Mutating a nanobody against an AMP-binding protein, step by step

The target, an AMP-binding protein from a Syntrophomonadaceae bacterium (possibly just one domain of it): MQSENLAAMIHSQVRKYADRKQNALHYKEGDEWKGISWKEFGERIDNAAKGLLELGAKEGEMIAIYSENRPEWVICDYAIMSIKCATVAIYATNTAEQAEYIVDDSRSKIIFVDGQYQYDNVMKFYKGNTKIGRVIVFDKSVKIDENDEHIMYIDDLYELGRKSKKDA

The starting nanobody: EVKLVESGGGLVQPGGSLRLSCAASGSNFNRLTVGWYRQTPGKQRDLVADIFMVGLTDYGDSVKGRFTISRDNTKNTVYLQMNSLKPEDTAVYYCYGRRAGGPPYWGQGTQVTVSS

Computed backbone of the complex, before any changes:
Amino acid sequence: MQSENLAAMIHSQVRKYADRKQNALHYKEGDEWKGISWKEFGERIDNAAKGLLELGAKEGEMIAIYSENRPEWVICDYAIMSIKCATVAIYATNTAEQAEYIVDDSRSKIIFVDGQYQYDNVMKFYKGNTKIGRVIVFDKSVKIDENDEHIMYIDDLYELGRKSKKDA
Amino acid sequence: EVKLVESGGGLVQPGGSLRLSCAASGSNFNRLTVGWYRQTPGKQRDLVADIFMVGLTDYGDSVKGRFTISRDNTKNTVYLQMNSLKPEDTAVYYCYGRRAGGPPYWGQGTQVTVSS
Repeated sequence: MQSENLAAMIHSQVRKYADRKQNALHYKEGDEWKGISWKEFGERIDNAAKGLLELGAKEGEMIAIYSENRPEWVICDYAIMSIKCATVAIYATNTAEQAEYIVDDSRSKIIFVDGQYQYDNVMKFYKGNTKIGRVIVFDKSVKIDENDEHIMYIDDLYELGRKSKKDA
Repeated sequence: EVKLVESGGGLVQPGGSLRLSCAASGSNFNRLTVGWYRQTPGKQRDLVADIFMVGLTDYGDSVKGRFTISRDNTKNTVYLQMNSLKPEDTAVYYCYGRRAGGPPYWGQGTQVTVSS
């Protein structure tokens, strides 16, 4: 499937179901199942996509996701495709050395990380030989370097997109 | 928790200028969306301007081209330069701050009055 056709299909589904309160995704948080509506799903995809453009993502680039399966993984994967970039998946259990190799091989400048394990691993090579210049963290409980403007939480990316005047 | 303290309000003639300042404490200022809302009696607070961590700005339609927002992260301060002031700019101006995904924080407000 072409990335433009997938993005168009997702936007069509959002328009069709936005007012029906039907969920696009379900996920488990602790012992509870939670949902993300089609309206919310589309908004997060659009905001993540525009946020990536504000961070300098260019068509044809690879963007890494180093995470377990979670709603943010799917949202960011679709956002990456909607700006004509490609996702590079890194298994959540990969070591820092394995993750570094994949990031270097893909020349990724932007990486999403799940939790503390992935974050700590990326910090081992973040300012080394790789091209990584932006780290975006899914789990809000991760303790990041708050003084490093190149490291942010996913909600910061959504806010960048919400304020952006760019089209995705 | 964020504490916000506004300064720089006052009385000014139409066509004049004022510069508002808002000093923030209690959180990492670099991560905040910071800015200004204003309120006239009997109306809801309206966005005047805000600025986010990479320098993205937003302005209310009625102030575009006349007001400029900026921030100085070394002083934990956001500024609003208000030029070409009009009587309809008279309002209480509230400093505003928020972490993405978090609750808003508000200052106590500073009065700006534009009158001859």

The target site ran from an acidic loop (I144 to E149) through a short strand (I151 to Y153) into a helix carrying acidic D155, D156 and E159, hydrophobic L160, and basic R162 and K163. The target's E54 lay on a neighbouring helix. Initially the nanobody's CDR1 met the loop, while CDR2 and CDR3 mostly covered the first of these helices. Both chains are numbered sequentially, without an antibody scheme, and all mutations are in the nanobody.

Every structure and binding outcome here was computed, and none was measured. Each step modified the best design so far, called the parent sequence.

Step 1 made R31→V and T33→I in CDR1 and, with the starting design as the baseline, sharply lowered predicted affinity. R31 had hydrogen-bonded to the target backbone at D145, E146, D148 and I151 and formed a salt bridge with E146, while T33 had hydrogen-bonded to the target's E159. Neither branched hydrocarbon can do that, a plausible reason why the variant could not be placed reliably.

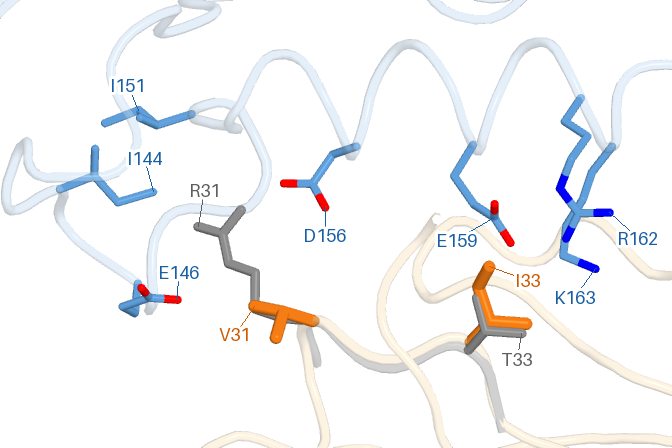
R31→V and T33→I laid onto the earlier pose near target E146, I151 and E159, with old side chains gray, new ones orange and target residues blue. Throughout, dashed lines are the polar contacts of just the one model drawn; only those that persist from model to model count as bonds in the text.

In step 2, under R31→H alone, predicted affinity went up. Histidine gave up the salt bridge and much of arginine's backbone bonding, but held on to the target's I151 backbone and packed against E146 and M152. Elsewhere, nanobody N30 bonded to the target's N147 backbone, N73 bonded to target E149, and T33 settled against target K163. The smaller side chain may have let its neighbours sit better. This became the parent sequence.

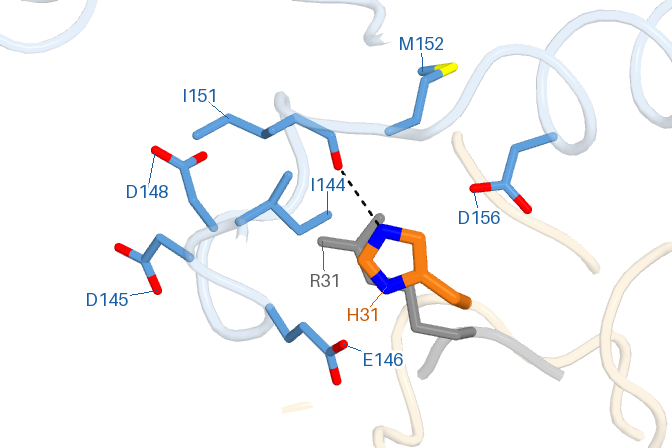
R31→H with target E146, I151 and M152.

The step 3 variant, N30→R with D50→I, was predicted to bind far less strongly, and had no dependable pose. N30 had been bonded to the target's N147 backbone, and D50, in CDR2, had formed a salt bridge with target K163. Isoleucine cannot pair with lysine, which made it a suspect, though the mutations were not separated.

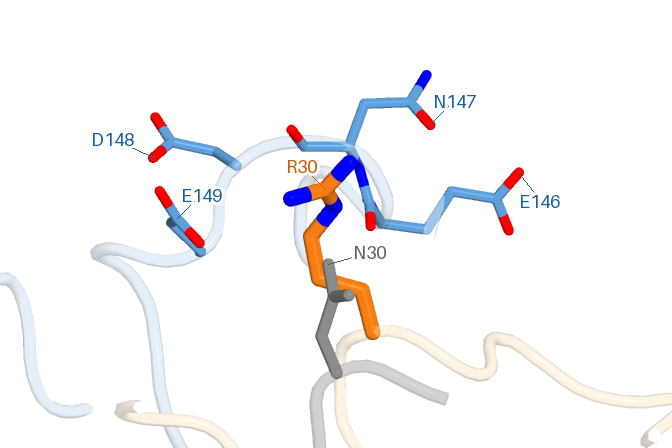
N30→R with target E146, N147, D148 and E149.

Step 4 combined D50→E with R99→I in CDR3, and predicted binding deteriorated badly relative to the parent sequence. No trustworthy pose emerged. R99 had only grazed the target's Y153, and glutamate preserved the charge that faced target K163. Its extra length may have spoiled that pairing, or R99 may have mattered more than its contacts suggested.

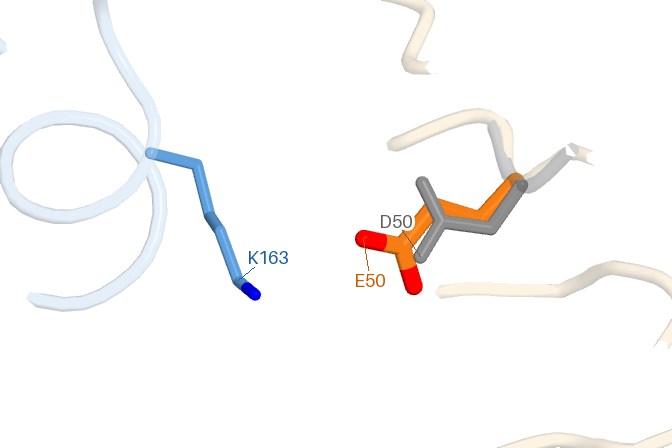
D50→E with target K163.

In step 5, D50→S and R99→K greatly lowered predicted affinity. Neither new residue kept a stable contact, so the salt bridge to the target's K163 was gone. Nanobody V54 picked up packing on target L160, but R98 now sat close to K163. Removing an acid while bringing like charges together was a likely cost.

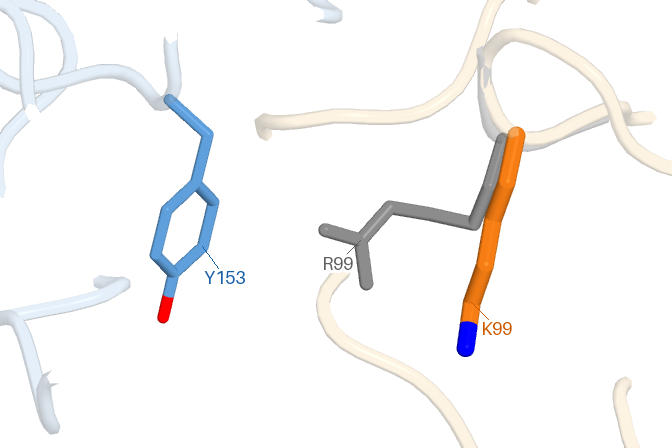
R99→K with target Y153.

Under N30→R and R98→Y in step 6, predicted affinity rose. R30 kept the bond to the target's N147 backbone and added packing on N147 and E149. In CDR3, R98 had lacked a lasting contact in the parent sequence, whereas Y98 hydrogen-bonded to target E159, R162 and K163. A neutral hydroxyl can both donate and accept hydrogen bonds, which suits such mixed charges. Nanobody F52 and M53 left target D156, and M53 gained L160.

Both mutations were carried forward. Since N30→R had also appeared in step 3, this pointed further toward D50→I as the trouble there.

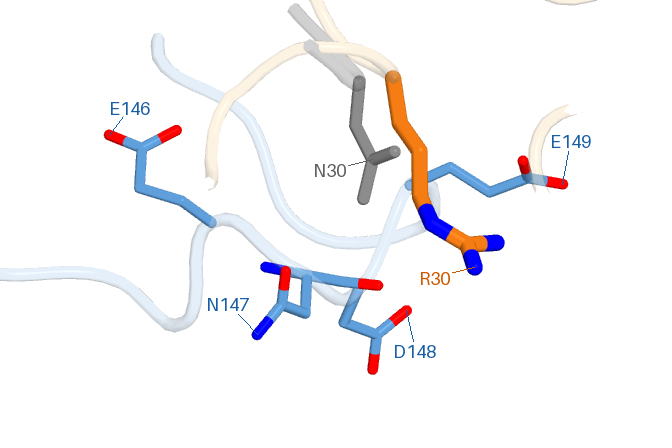
N30→R with target E146, N147 and E149.

The step 7 variant, with R30→H, F52→Y and R99→K, was expected to bind much more weakly. H30 matched arginine's contacts, and Y52 kept phenylalanine's packing on target E159, L160 and K163 while adding a bond to the D156 backbone. However, R99 had by now formed salt bridges with target E146 and D156, and lysine kept only the latter. Nanobody H31 also lost its backbone bonds to target E146 and I151, shifting to E149. Those losses may have outweighed the new contacts.

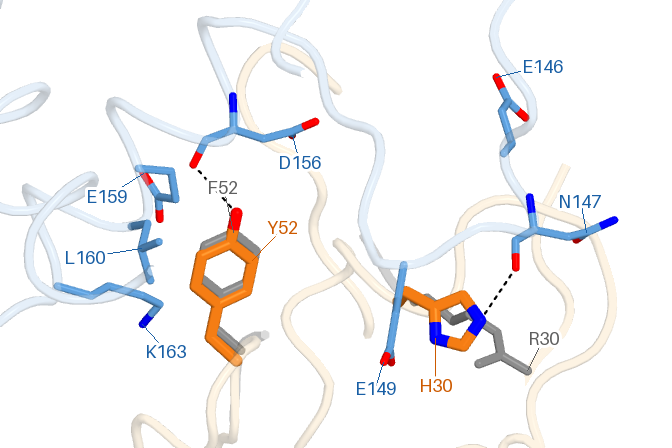
F52→Y and R30→H with target N147, E149, D156, E159, L160 and K163.

Step 8 tried L56→K in CDR2, and predicted binding suffered heavily. Leucine had packed on the target's E54, L160 and K163. Lysine formed a salt bridge with E54 but left the other two, and nanobody R30, H31 and T33 lost packing as well. The salt bridge apparently did not repay the lost nonpolar contact, and a positive charge may have been unwelcome near K163.

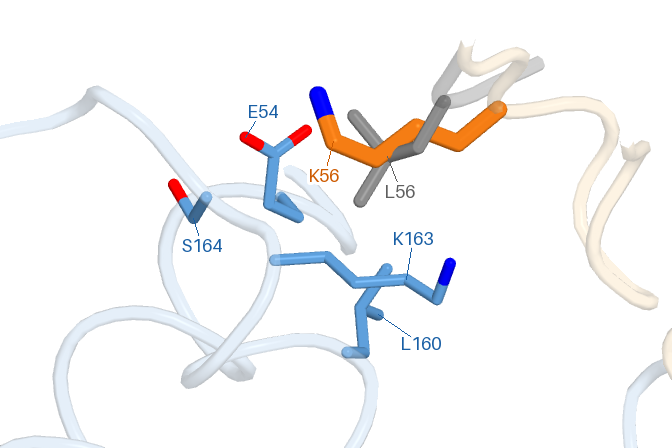
L56→K with target E54, L160 and K163.

In step 9, D50→L with F52→R cut predicted affinity steeply and left the binding position uncertain. The pair removed the acid that met the target's K163 and put a positive charge where a ring had covered E159, L160 and K163. Either change could have been enough.

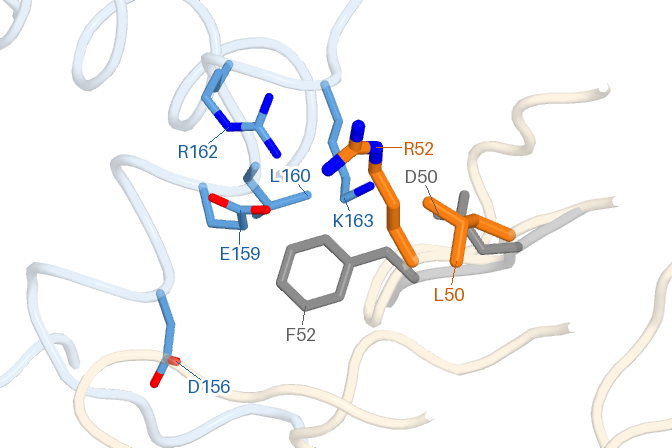
F52→R and D50→L laid onto the earlier pose near target E159, L160 and K163.

Under step 10's S27→P and L56→H, predicted affinity fell a long way, again without a reliable pose. S27 had merely brushed the target's E146 and N147, but proline could have constrained CDR1. Histidine was also a more polar substitute for the leucine lying on target L160 and K163.

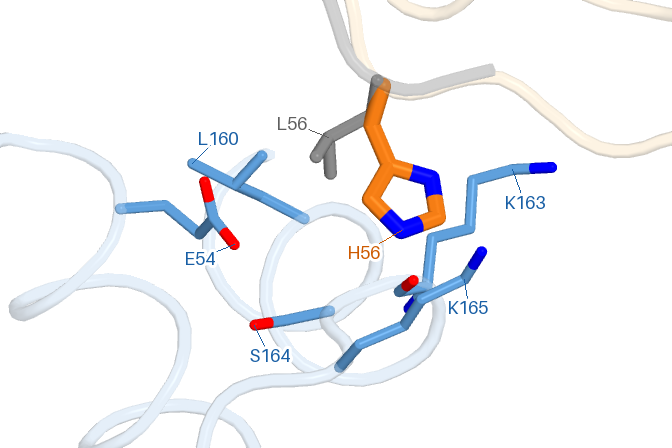
L56→H with target E54, L160 and K163.

The step 11 variant, Y98→L, was modelled as binding far less tightly. Tyrosine's hydrogen bonds to the target's E159, R162 and K163 disappeared, and leucine found no consistent contact. This single mutation showed that Y98 mattered in the model, presumably for its reach and its hydroxyl.

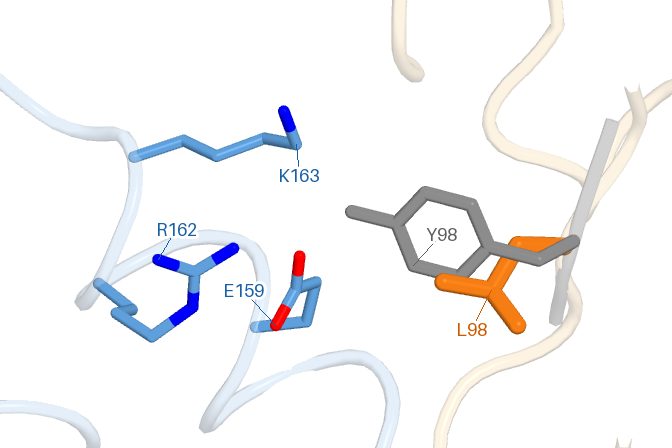
Y98→L with target E159, R162 and K163.

Step 12 paired S27→V with F52→S, and computed binding worsened greatly. V27 made no lasting contact. S52 only skimmed the target's L160, where phenylalanine had also covered E159 and K163. Nanobody M53 and V54 found extra packing, but R30, H31 and T33 lost contacts. Removing the large ring seemed the likelier cause.

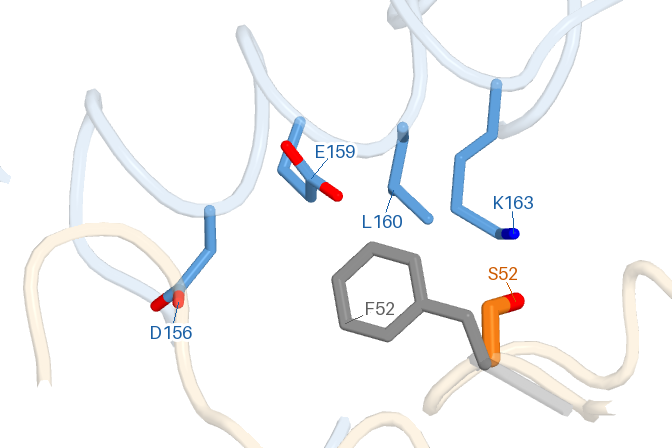
F52→S with target D156, E159, L160 and K163.

In step 13, M53→R and A100→P sharply reduced predicted affinity, and no convincing pose remained. M53 had rested on the target's M152 and L160, a hydrophobic patch poorly suited to a charge. A100 had fitted against target D155 and E159, and proline may have distorted CDR3 there.

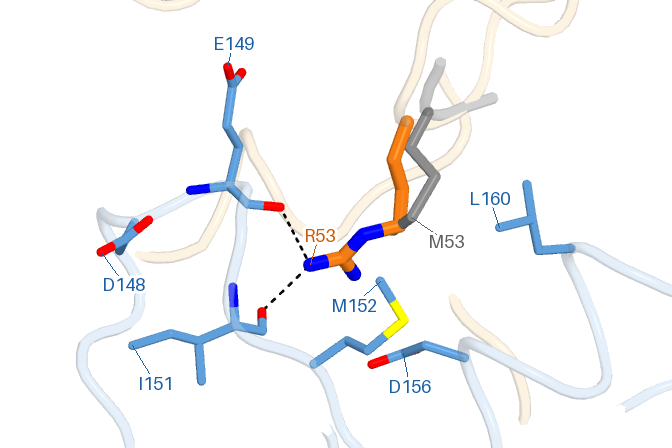
M53→R with target M152, D156 and L160.

Under R30→N, H31→R and M53→I in step 14, predicted affinity dropped substantially. R31 recovered its original backbone bonds and salt bridge to the target's E146, and I53 still packed on target M152 and L160. But N30 lacked arginine's packing on target N147 and E149, nanobody N28 came off E146, and R99 lost contacts with target E146 and Y153. Rich hydrogen bonding at position 31 was evidently no guarantee of a better interface.

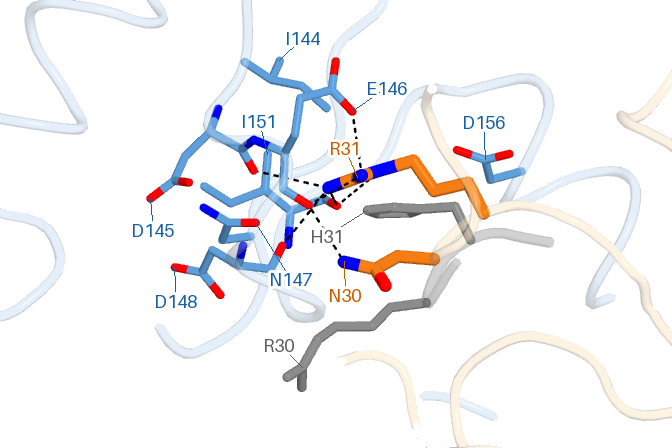
H31→R and R30→N with target D145, E146, N147, D148 and I151.

The step 15 variant, with R30→Y, H31→R and R99→Y, was predicted to bind more strongly. Y30 traded a backbone hydrogen bond for packing along the target's N147, D148 and E149. R31 took a different position from the one in step 14, packing on target Y153 and forming a salt bridge with D156. R99 had previously made those contacts, while Y99 made no stable ones.

It looked like a handover, with R31 taking on much of R99's role and the tyrosine at 30 covering the loop. No mutation could be credited individually, and all three entered the parent sequence.

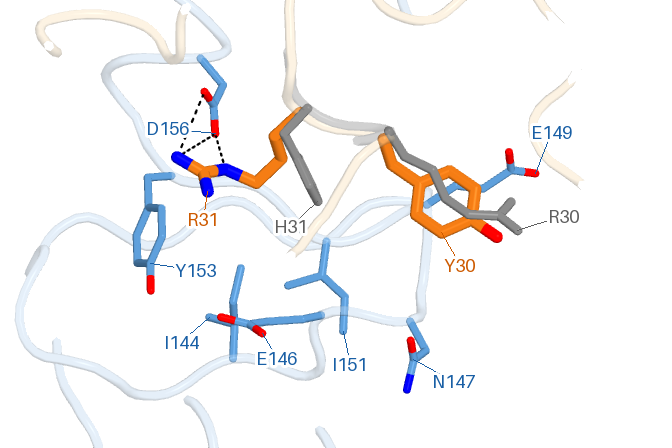
H31→R and R30→Y with target N147, E149, Y153 and D156.

Step 16 introduced R31→Y, T33→G and D50→G, and predicted binding declined severely, with no credible pose. T33 had hardly touched the target, but the other mutations removed the salt bridges to target D156 and K163. The glycines may also have loosened the nanobody's backbone.

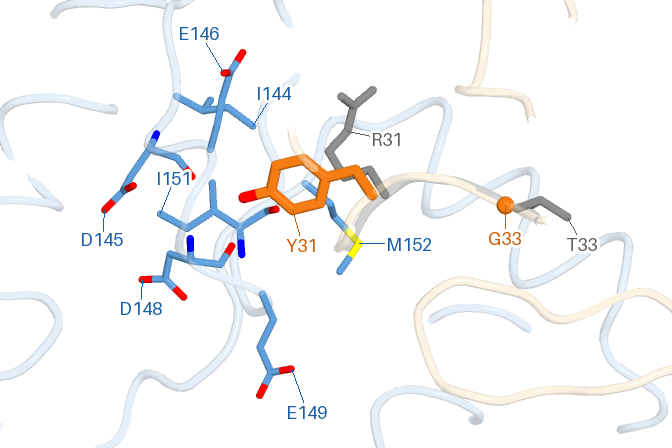
R31→Y and T33→G laid onto the earlier pose near target E146, I151 and M152.

In step 17, Y30→H and A100→L lowered predicted affinity by a wide margin. H30 bonded to the target backbone at D148 and I151 but, of tyrosine's packing partners, kept only E149. L100 touched target D155 and E159, as alanine had. Meanwhile nanobody D50 lost target K163, M53 lost L160, and Y98 lost its bond to E159. Either a shifted CDR1 or the bulkier leucine could have displaced the nanobody from the helix.

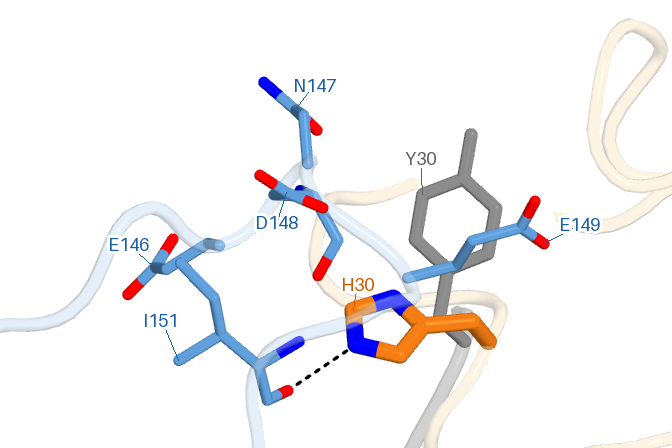
Y30→H with target N147, D148, E149 and I151.

The best design overall came from step 15: EVKLVESGGGLVQPGGSLRLSCAASGSNFYRLTVGWYRQTPGKQRDLVADIFMVGLTDYGDSVKGRFTISRDNTKNTVYLQMNSLKPEDTAVYYCYGYYAGGPPYWGQGTQVTVSS

It differed from the start by N30→Y, R98→Y and R99→Y, with position 31 back at arginine. Its interface was modelled with confidence, and it was predicted to bind far better than the starting nanobody.

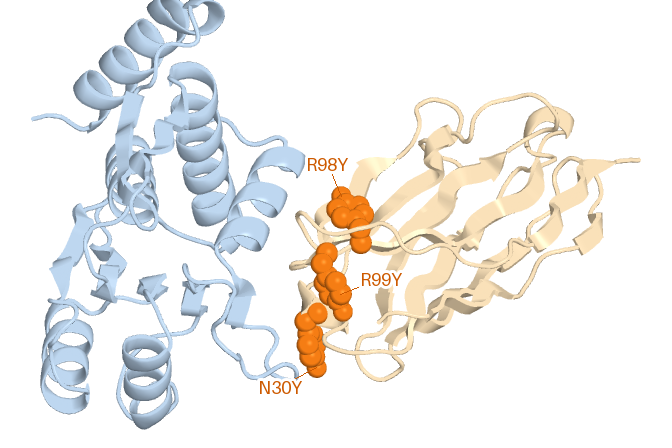
The whole final complex, with the target pale blue, the nanobody pale orange and side chains that differ from the start as orange spheres.

For this target, the predictions favored a mixed surface against the helix. Tyrosine at nanobody position 98 served the target's E159, R162 and K163, and leucine at 56 lay against K163; single mutations supported both. Aspartate at 50 paired with K163, and every variant replacing it fared much worse, though each carried other mutations too. Also from combined changes, the predictions favored phenylalanine at 52 over the helix, methionine at 53 on target M152 and L160, and a small alanine at 100.

Toward the loop and strand, they favored a large side chain at 30 that packed on target N147 and E149, with tyrosine in the best design. Position 31 depended on its neighbours: histidine beat arginine in the starting background, while arginine reaching target Y153 and D156 worked alongside Y30 and Y99.

The predictions argued against losing the acid facing K163, putting positive charges at 52, 53 or 56, and trading broad packing for an extra salt bridge or hydrogen bond at the expense of neighbouring contacts.